# Editing a minibinder against LSm6

The starting design is a 93-residue minibinder that lays its first strand alongside a strand of its target, the U6 snRNA-associated Sm-like protein LSm6. All structures and binding outcomes here are computed predictions, not measurements.

Target sequence: MSNNSQSQSPAPEGPAPTAGSPSGFLKAVVGKEVVVRLNSGVDYRGILSCLDGYMNIALEQTEEYVNGVKKNSYGDAFIRGNNVLYISASDSL

Starting design: SMPIKLPLILKLKGGIKLREKRDVIELFDELARELEEWEEKGDVKYEKVERAENRTVRKIKKVLRKKGLDFSIKQEVEQEGNEINVTIEIIVN

Structure prediction before any mutation:
């Protein structure tokens, strides 16, 4: 009932917008499903857990996709941040 | 010549408690920092990476065995162009 003052959305929930900084985007999507694209072209889809430090990425309920085809499912995945090409909010389209 | 990159992913499946997960994440972070150091120095060799992964896996096994967990670990080091992909997959039964 009393969520009126804090329900502003500085970033849209749909597309993977950025508030001008990567840390602002990650805070906005922690706890939500994201797609992480590695430089190799492999995608990991899962619920983002934000890890401090060298921007390592932690995902829960993780699915691995190669060329759009699901290859594996895992509980958690921990991905070295230097090899992430991009992170986008999953479009529960 | 392009510098060699060392993507690292740890995948975890099955029932593992927060404390065991934290210990495993710390070992992942240690490996990630070692790989980053080698990338920065340009001192990347397949067999060095393979030995570092083996050491990390041995430490992970000690953590999981100490807790009496039934587990399996798949590990892989695969060179693909200018990347040596380092993968550790842990399945806790």
């Amino acid at each position: 009932m009393s969520n009126n003052s804090q329900s502003q959305s500085p970033a849209p929930e749909g597309p993977a917008p950025t508030a001008g900084s990567p840390s602002g985007f990650l805070k906005a999507v922690v706890g939500k499903e994201v797609v992480v694209r590695l430089n190799s072209g492999v995608d990991y889809r899962g619920i983002l857990s934000c890890l401090d430090g060298y921007m390592n990425i932690a995902l829960e309920q993780t699915e691995e996709y190669v060329n759009g085809v699901k290859k594996n499912s895992y509980g958690d995945a921990f991905i070295r941040g230097n090899n992430v090409l991009y992170i986008s909010a999953s479009d529960s389209l | 010549s392009m510098p060699i990159k060392l993507p690292l992913i740890l995948k975890l499946k099955g029932g593992i408690k927060l404390r065991e997960k934290r210990d495993v994440i710390e070992l992942f972070d240690e490996l990630a920092r070692e790989l980053e150091e080698w990338e920065e120095k340009g001192d990347v060799k397949y067999e060095k990476v393979e030995r570092a992964e083996n050491r990390t896996v041995r430490k992970i096994k000690k953590v999981l065995r100490k807790k009496g967990l039934d587990f399996s670990i798949k590990q892989e080091v695969e060179q693909e162009g200018n990347e040596i992909n380092v993968t550790i997959e842990i399945i806790v039964n």

The binder's Leu8, Leu10 and Leu12 form backbone hydrogen bonds with target Arg80, Phe78, Asp76 and Gly75. Its first helix covers target Phe78 and Arg80, while its third strand reaches target Tyr74. Each step edits the parent sequence, meaning the best design so far.

## 1. L8N+F28L+E36K

Binder Leu8 rests against target Arg80, which Glu36 grazes, and binder Phe28 covers target Asn56, Phe78 and Ile79. How does this variant compare with its parent?

Prediction: It binds far more weakly and is discarded.

No reliable pose emerges. Lost hydrophobic packing is a plausible cause, though no single edit can be blamed.

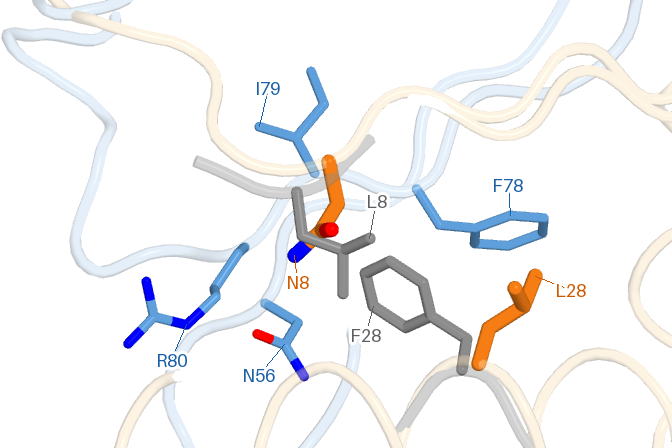
L8N+F28L overlaid on the parent's pose, with old side chains gray, new ones orange, and target Asn56, Phe78, Ile79 and Arg80 blue. The close-ups each come from a single predicted structure, whose polar contacts are dashed; only those that persist from model to model count as bonds in the text.

## 2. L6D+K11I+E83Y

Binder Leu6 hydrogen-bonds through its backbone to target Arg80. Binder Lys11 contacts target Tyr44, Tyr74 and Glu64, while the third strand's Glu83 brushes target Asn39 and Ser40. Do these edits make a worse binder?

Prediction: Yes, much worse, so the parent stays.

The binder's placement becomes uncertain, perhaps because Lys11's contacts are disrupted.

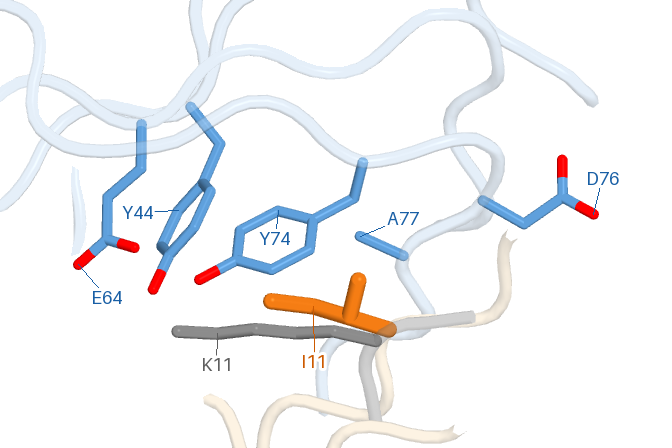
K11I overlaid on the parent's pose near target Tyr44, Glu64 and Tyr74.

## 3. P7Y+L10V+E39D

Binder Pro7 and Leu10 lie against target Asn83 and Phe78, respectively, and binder Glu39 forms a salt bridge with target Arg80. True or false: these edits strengthen binding?

Prediction: False; binding gets far weaker, and the edits are dropped.

There is no dependable structure to inspect. The shorter valine and aspartate may fall short of their partners.

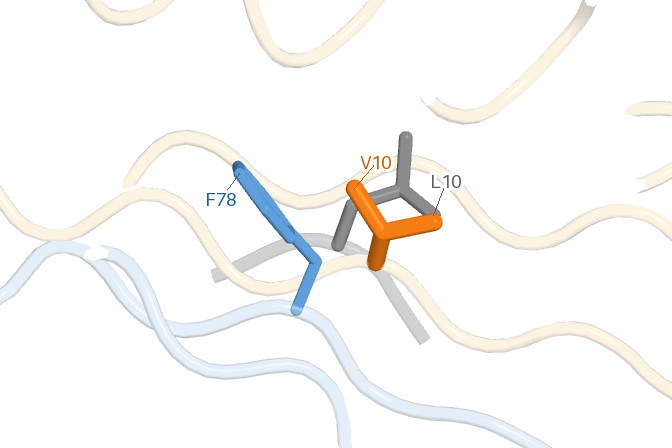
L10V beside target Phe78.

## 4. L8M+I9W+F28V

Binder Ile9 nestles against target Tyr44 and Ile79, while Leu8 and Phe28 cover the target patch around Phe78 and Arg80. What do these edits do to binding?

Prediction: It becomes much weaker, and the parent stands.

The complex is poorly defined. All three replacements are hydrophobic, suggesting that size and shape matter too.

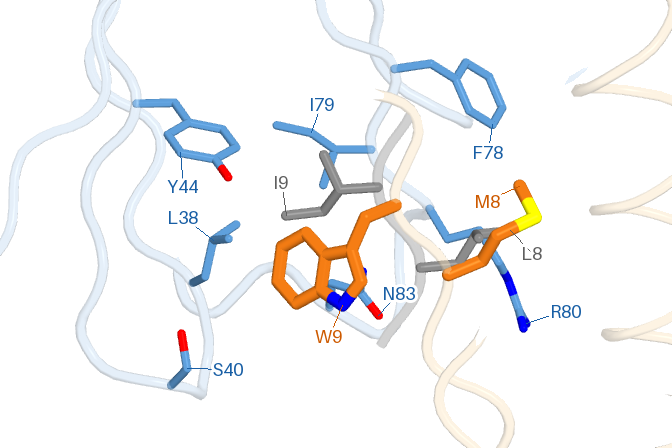
L8M+I9W among target Tyr44, Ile79 and Arg80.

## 5. L8D+F28Y+E83N

Binder Leu8 meets target Arg80, Phe28 leans on target Phe78, and Glu83 skims target Asn39. Will these replacements engage the target more strongly?

Prediction: No, less strongly, so none is kept.

Aspartate could in principle pair with arginine, but no trustworthy pose supports that idea or separates the edits.

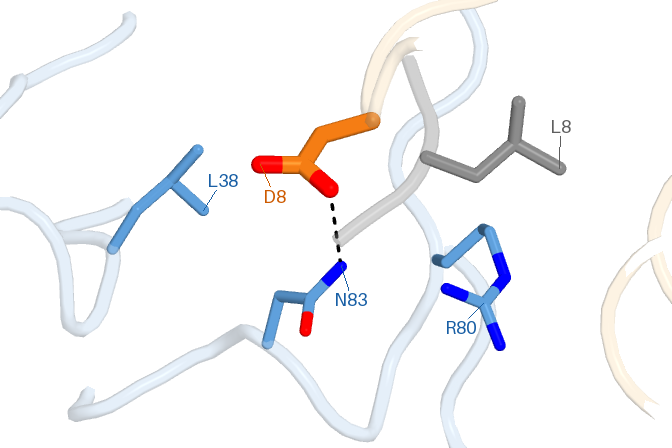
L8D near target Leu38, Arg80 and Asn83.

## 6. K11I

Binder Lys11 lies along target Tyr44 and Tyr74, hydrogen-bonds to the latter, and forms a salt bridge with target Glu64. How does isoleucine compare?

Prediction: The variant binds far more weakly and is rejected.

This edit alone unsettles the pose. Isoleucine cannot make lysine's polar contacts and apparently offers too little packing in exchange.

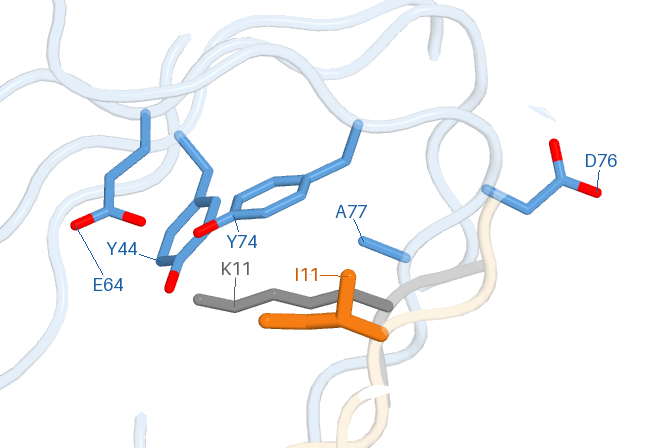
K11I with target Tyr44, Glu64 and Tyr74.

## 7. E36L

Glu36, on the binder's first helix, makes only glancing contact with target Arg80. Is the binder worse with leucine here?

Prediction: Yes, it binds worse, and glutamate stays.

No clear pose results. A negative charge near the arginine may help even without close contact.

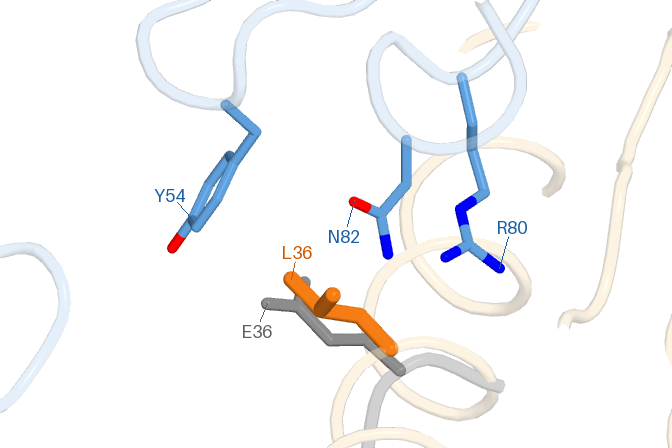
E36L near target Tyr54, Arg80 and Asn82.

## 8. K11L+K13L+E89L

Binder Lys11 and Glu89 both touch target Tyr74, while binder Lys13 grazes target Ser73 and Gly75. True or false: leucines at these strand positions strengthen binding?

Prediction: False; binding weakens sharply, and the parent remains.

The binder cannot be placed reliably. Removing these charges may cost more than the added hydrophobic surface returns.

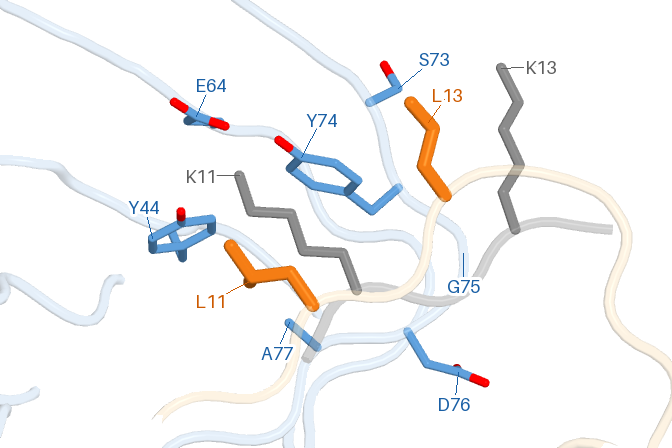
K11L+K13L near target Glu64, Ser73 and Tyr74.

## 9. F28D

Binder Phe28 extends from the helix onto target Asn56, Phe78 and Ile79. What consequence does aspartate have for binding?

Prediction: Binding becomes far weaker, so the edit is dropped.

The pose is uncertain, but a short, charged side chain probably suits this largely nonpolar patch poorly, since burying a charge means stripping away its water.

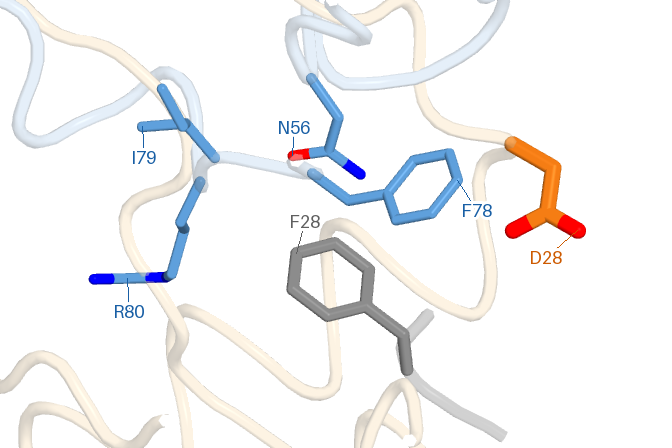
F28D overlaid on the parent's pose against target Asn56, Phe78, Ile79 and Arg80.

## 10. L6E+E36A+E83L

Binder Leu6 bonds through its backbone to target Arg80. Binder Glu36 lightly touches that arginine, as Glu83 does target Asn39 and Ser40. Will the edited binder hold on more strongly?

Prediction: No, less strongly, and the parent is retained.

No convincing pose explains this, though losing Glu36 may contribute, as in step 7.

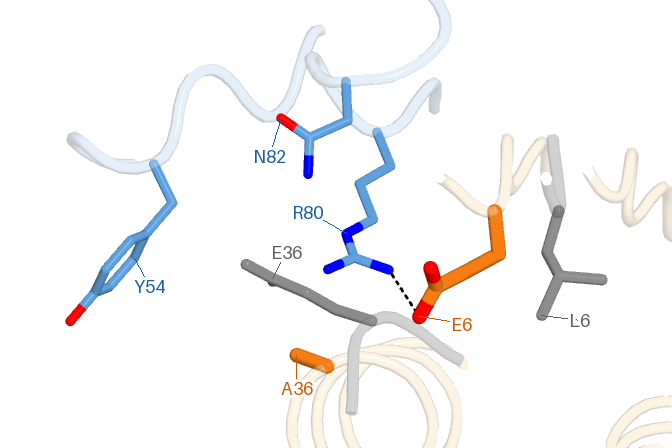
L6E+E36A near target Tyr54, Arg80 and Asn82.

## 11. L8E+K11L+E89K

Binder Leu8 sits against target Arg80, Lys11 pairs with target Glu64, and Glu89 meets target Tyr74. How does binding compare after these charge changes?

Prediction: It is far weaker, and the variant is set aside.

The arrangement is unresolved. Lost packing and a lost salt bridge could both matter.

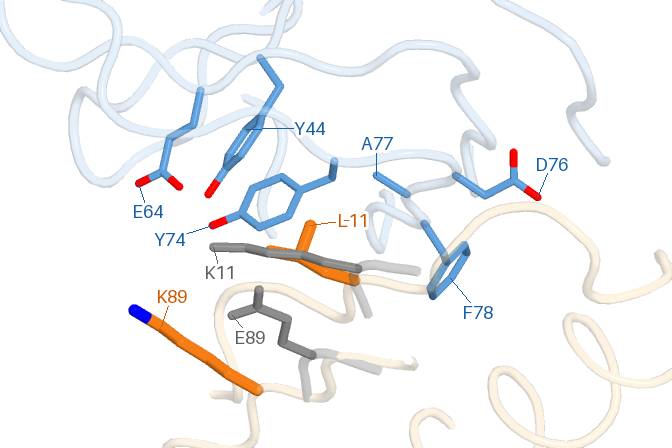
K11L+E89K around target Tyr44, Glu64 and Tyr74.

## 12. L8Y+L10I+E36F

Binder Leu8 and Leu10 pair with the target strand at Arg80 and Phe78, with binder Glu36 just reaching that arginine. Is this variant a worse binder?

Prediction: Yes, far worse, leaving the parent unchanged.

Added rings might crowd the arginine, but without a credible pose that remains a guess.

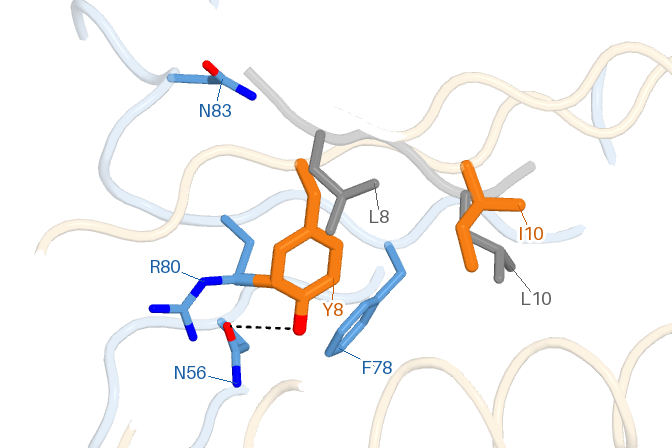
L8Y+L10I beside target Phe78 and Arg80.

## 13. D23E

Binder Asp23 sits on the first helix and has no consistent target contact. True or false: lengthening it to glutamate strengthens binding?

Prediction: True, binding improves, and D23E joins the parent sequence.

Glu23 has no lasting contact either. Elsewhere, binder Lys21 gains packing against target Asp76, and Phe28 against target Arg80. The helix may settle differently, but no direct contact explains the gain.

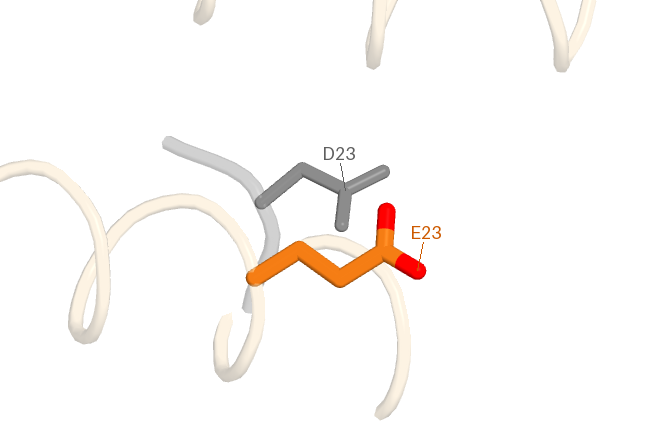
D23E, with no target residue close enough to draw.

## 14. K11L

In the new parent, binder Lys11 pairs with target Glu64 and rests on target Tyr74. What does leucine alone do to binding?

Prediction: Binding becomes much weaker, so lysine stays.

The pose is no longer dependable, suggesting that this parent relies on the salt bridge.

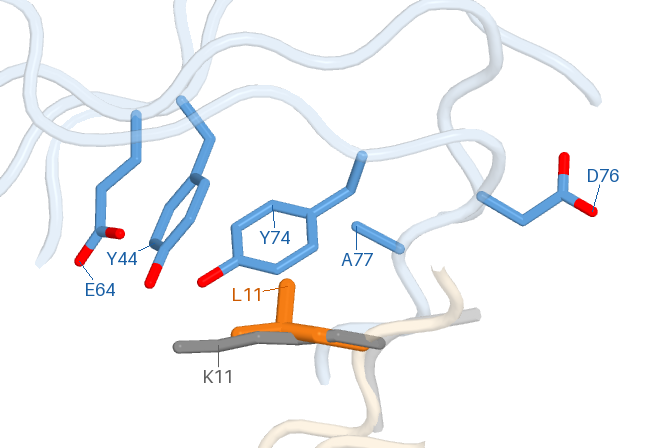
K11L beside target Tyr44, Glu64 and Tyr74.

## 15. L8I+I25V+D29N

Binder Leu8 contacts target Arg80 and Asn83, and Ile25 covers target Leu51 and Phe78. Binder Asp29 hydrogen-bonds to target Asn56 but lies near the like-charged target Asp52. Will these edits give a stronger grip?

Prediction: No, a weaker one, and they are not kept.

Binder Asn29 keeps its hydrogen bond without the repulsion. However, Ile8 loses backbone pairing with target Arg80, Val25 loses target Leu51, and Phe28 slips off target Asn56 and Ile79. Those losses may outweigh the relief.

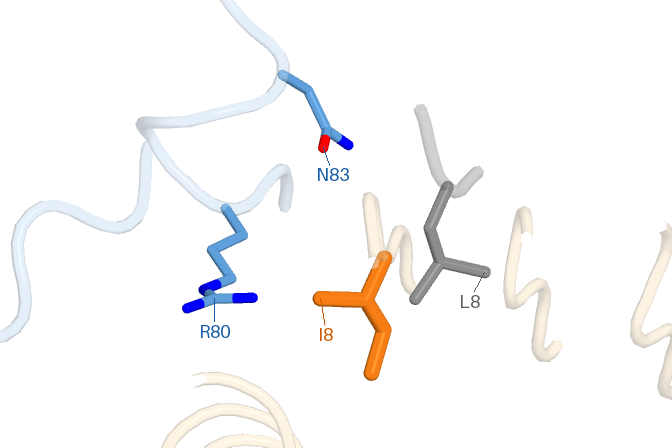
L8I with target Arg80 and Asn83.

## 16. F28Q

Binder Phe28 now spans target Asn56, Phe78, Ile79 and Arg80. How does a glutamine variant compare?

Prediction: It binds more weakly, so phenylalanine remains.

Gln28 only grazes target Phe78, and binder Leu8 loses its backbone bond to target Asn83. A flexible amide seems a poor substitute for a broad ring.

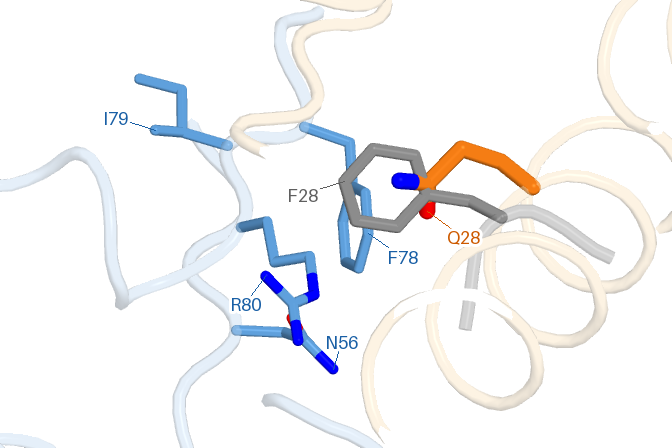
F28Q facing target Asn56, Phe78, Ile79 and Arg80.

## 17. P7G+L8I+D29N

Binder Pro7 skims target Asn83, Leu8 pairs with target Arg80, and Asp29 bonds to target Asn56 near target Asp52. Do these edits make the binder worse?

Prediction: No, it binds better and becomes the parent sequence.

Gly7 makes little contact, but Ile8 keeps the backbone pairing and Asn29 bonds to target Asn56 and Arg80. Binder Lys5 and Leu6 now engage target Asn82, and Glu36 forms a salt bridge with target Arg80.

Glycine may free the strand to extend its pairing. Step 15 shares L8I+D29N, so the difference could reflect adding Gly7, keeping Ile25, or both.

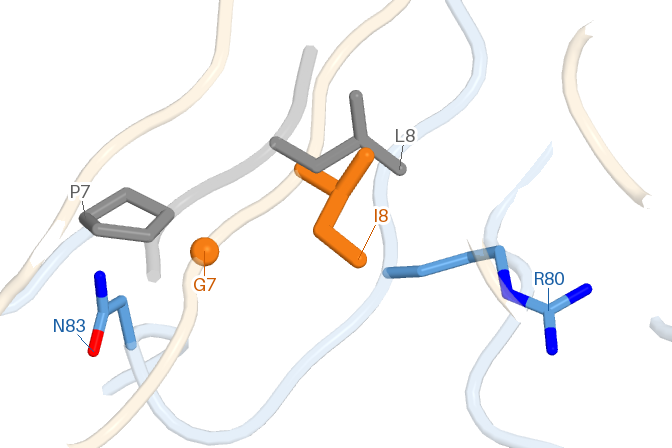
P7G+L8I with target Arg80 and Asn83.

## 18. L6Y+K11L+F28Y

Binder Leu6 pairs with the backbone of target Asn82. Binder Lys11 contacts target Tyr44, Tyr74 and Glu64, and Phe28 covers target Phe78 and Arg80. True or false: this combination strengthens binding?

Prediction: True, binding improves, and all three edits carry forward.

Tyr6 adds packing against target Gly81. Leu11 gives up the salt bridge and fits against target Tyr44, Tyr74 and Ala77, while Tyr28 rests on target Phe78 and hydrogen-bonds to its backbone.

K11L alone fares badly in step 14, so the tyrosines or the revised parent probably accommodate or offset it.

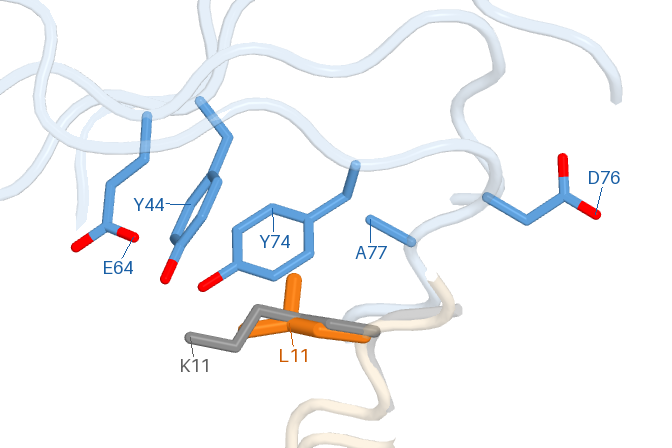
K11L among target Tyr44, Tyr74 and Ala77.

## 19. I8V+L12Y+E83P

Binder Ile8 lies against target Arg80, Leu12 pairs with target Gly75 and Asp76, and Glu83 now hydrogen-bonds to target Asn39. What consequence do these edits have?

Prediction: Binding becomes far weaker, and the parent stands.

Tyr12 gains contact with target Phe78, but Val8 loses its packing and Pro83 loses the hydrogen bond. Binder Lys13 also loses its bond to target Ser73. These losses, perhaps with proline distorting the third strand, likely outweigh the gain.

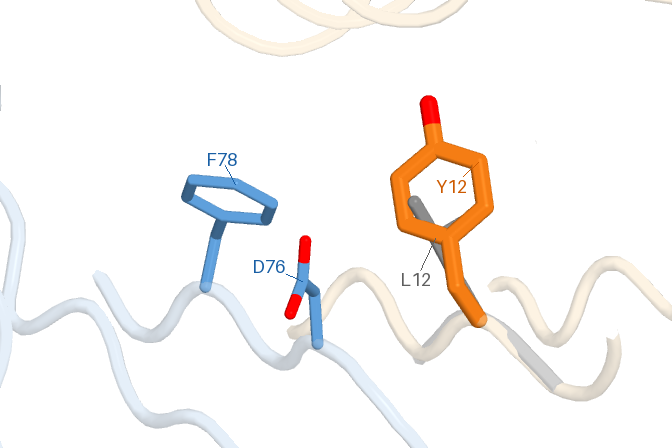
L12Y beside target Asp76 and Phe78.

## What LSm6 wants from a binder

The best design comes from step 18 and carries L6Y+P7G+L8I+K11L+D23E+F28Y+D29N. It is predicted to bind far better than the start, with a confidently modelled interface.

Final design: SMPIKYGIILLLKGGIKLREKREVIELYNELARELEEWEEKGDVKYEKVERAENRTVRKIKKVLRKKGLDFSIKQEVEQEGNEINVTIEIIVN

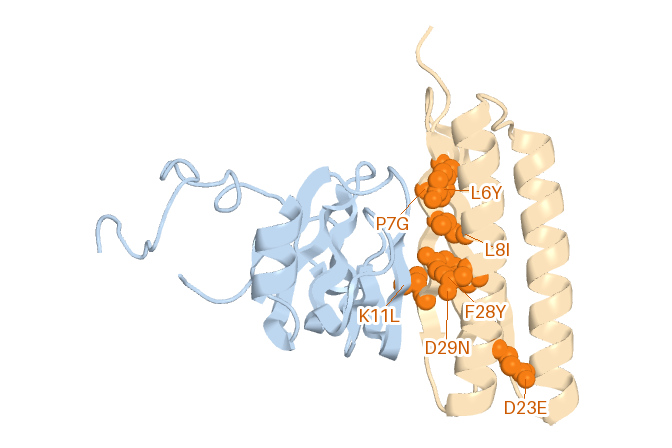
The final complex, with the target pale blue, the binder pale orange, and side chains changed from the start as orange spheres.

The predictions favor a strand whose positions 6, 8, 10 and 12 pair with the target backbone between Asn82 and Gly75. Hydrophobic side chains reinforce it, with binder Ile8, Ile9 and Leu10 against target Arg80, Ile79 and Phe78. Binder position 11 suits lysine, for its salt bridge, while leucine succeeds only alongside the other final edits.

On the helix, they favor Ile25 and an aromatic ring at position 28 over target Phe78. Polar contacts surround this core: binder Lys21 with target Asp76, Glu36 with target Arg80, and the third strand's Glu83 and Glu89 with target Asn39 and Tyr74.

The predictions argue against aspartate or glutamine at binder position 28, leucine at 36, and an isolated swap of Lys11 for leucine or isoleucine. They also favor judging edits in context, since the same replacement can appear in both a losing and a winning design.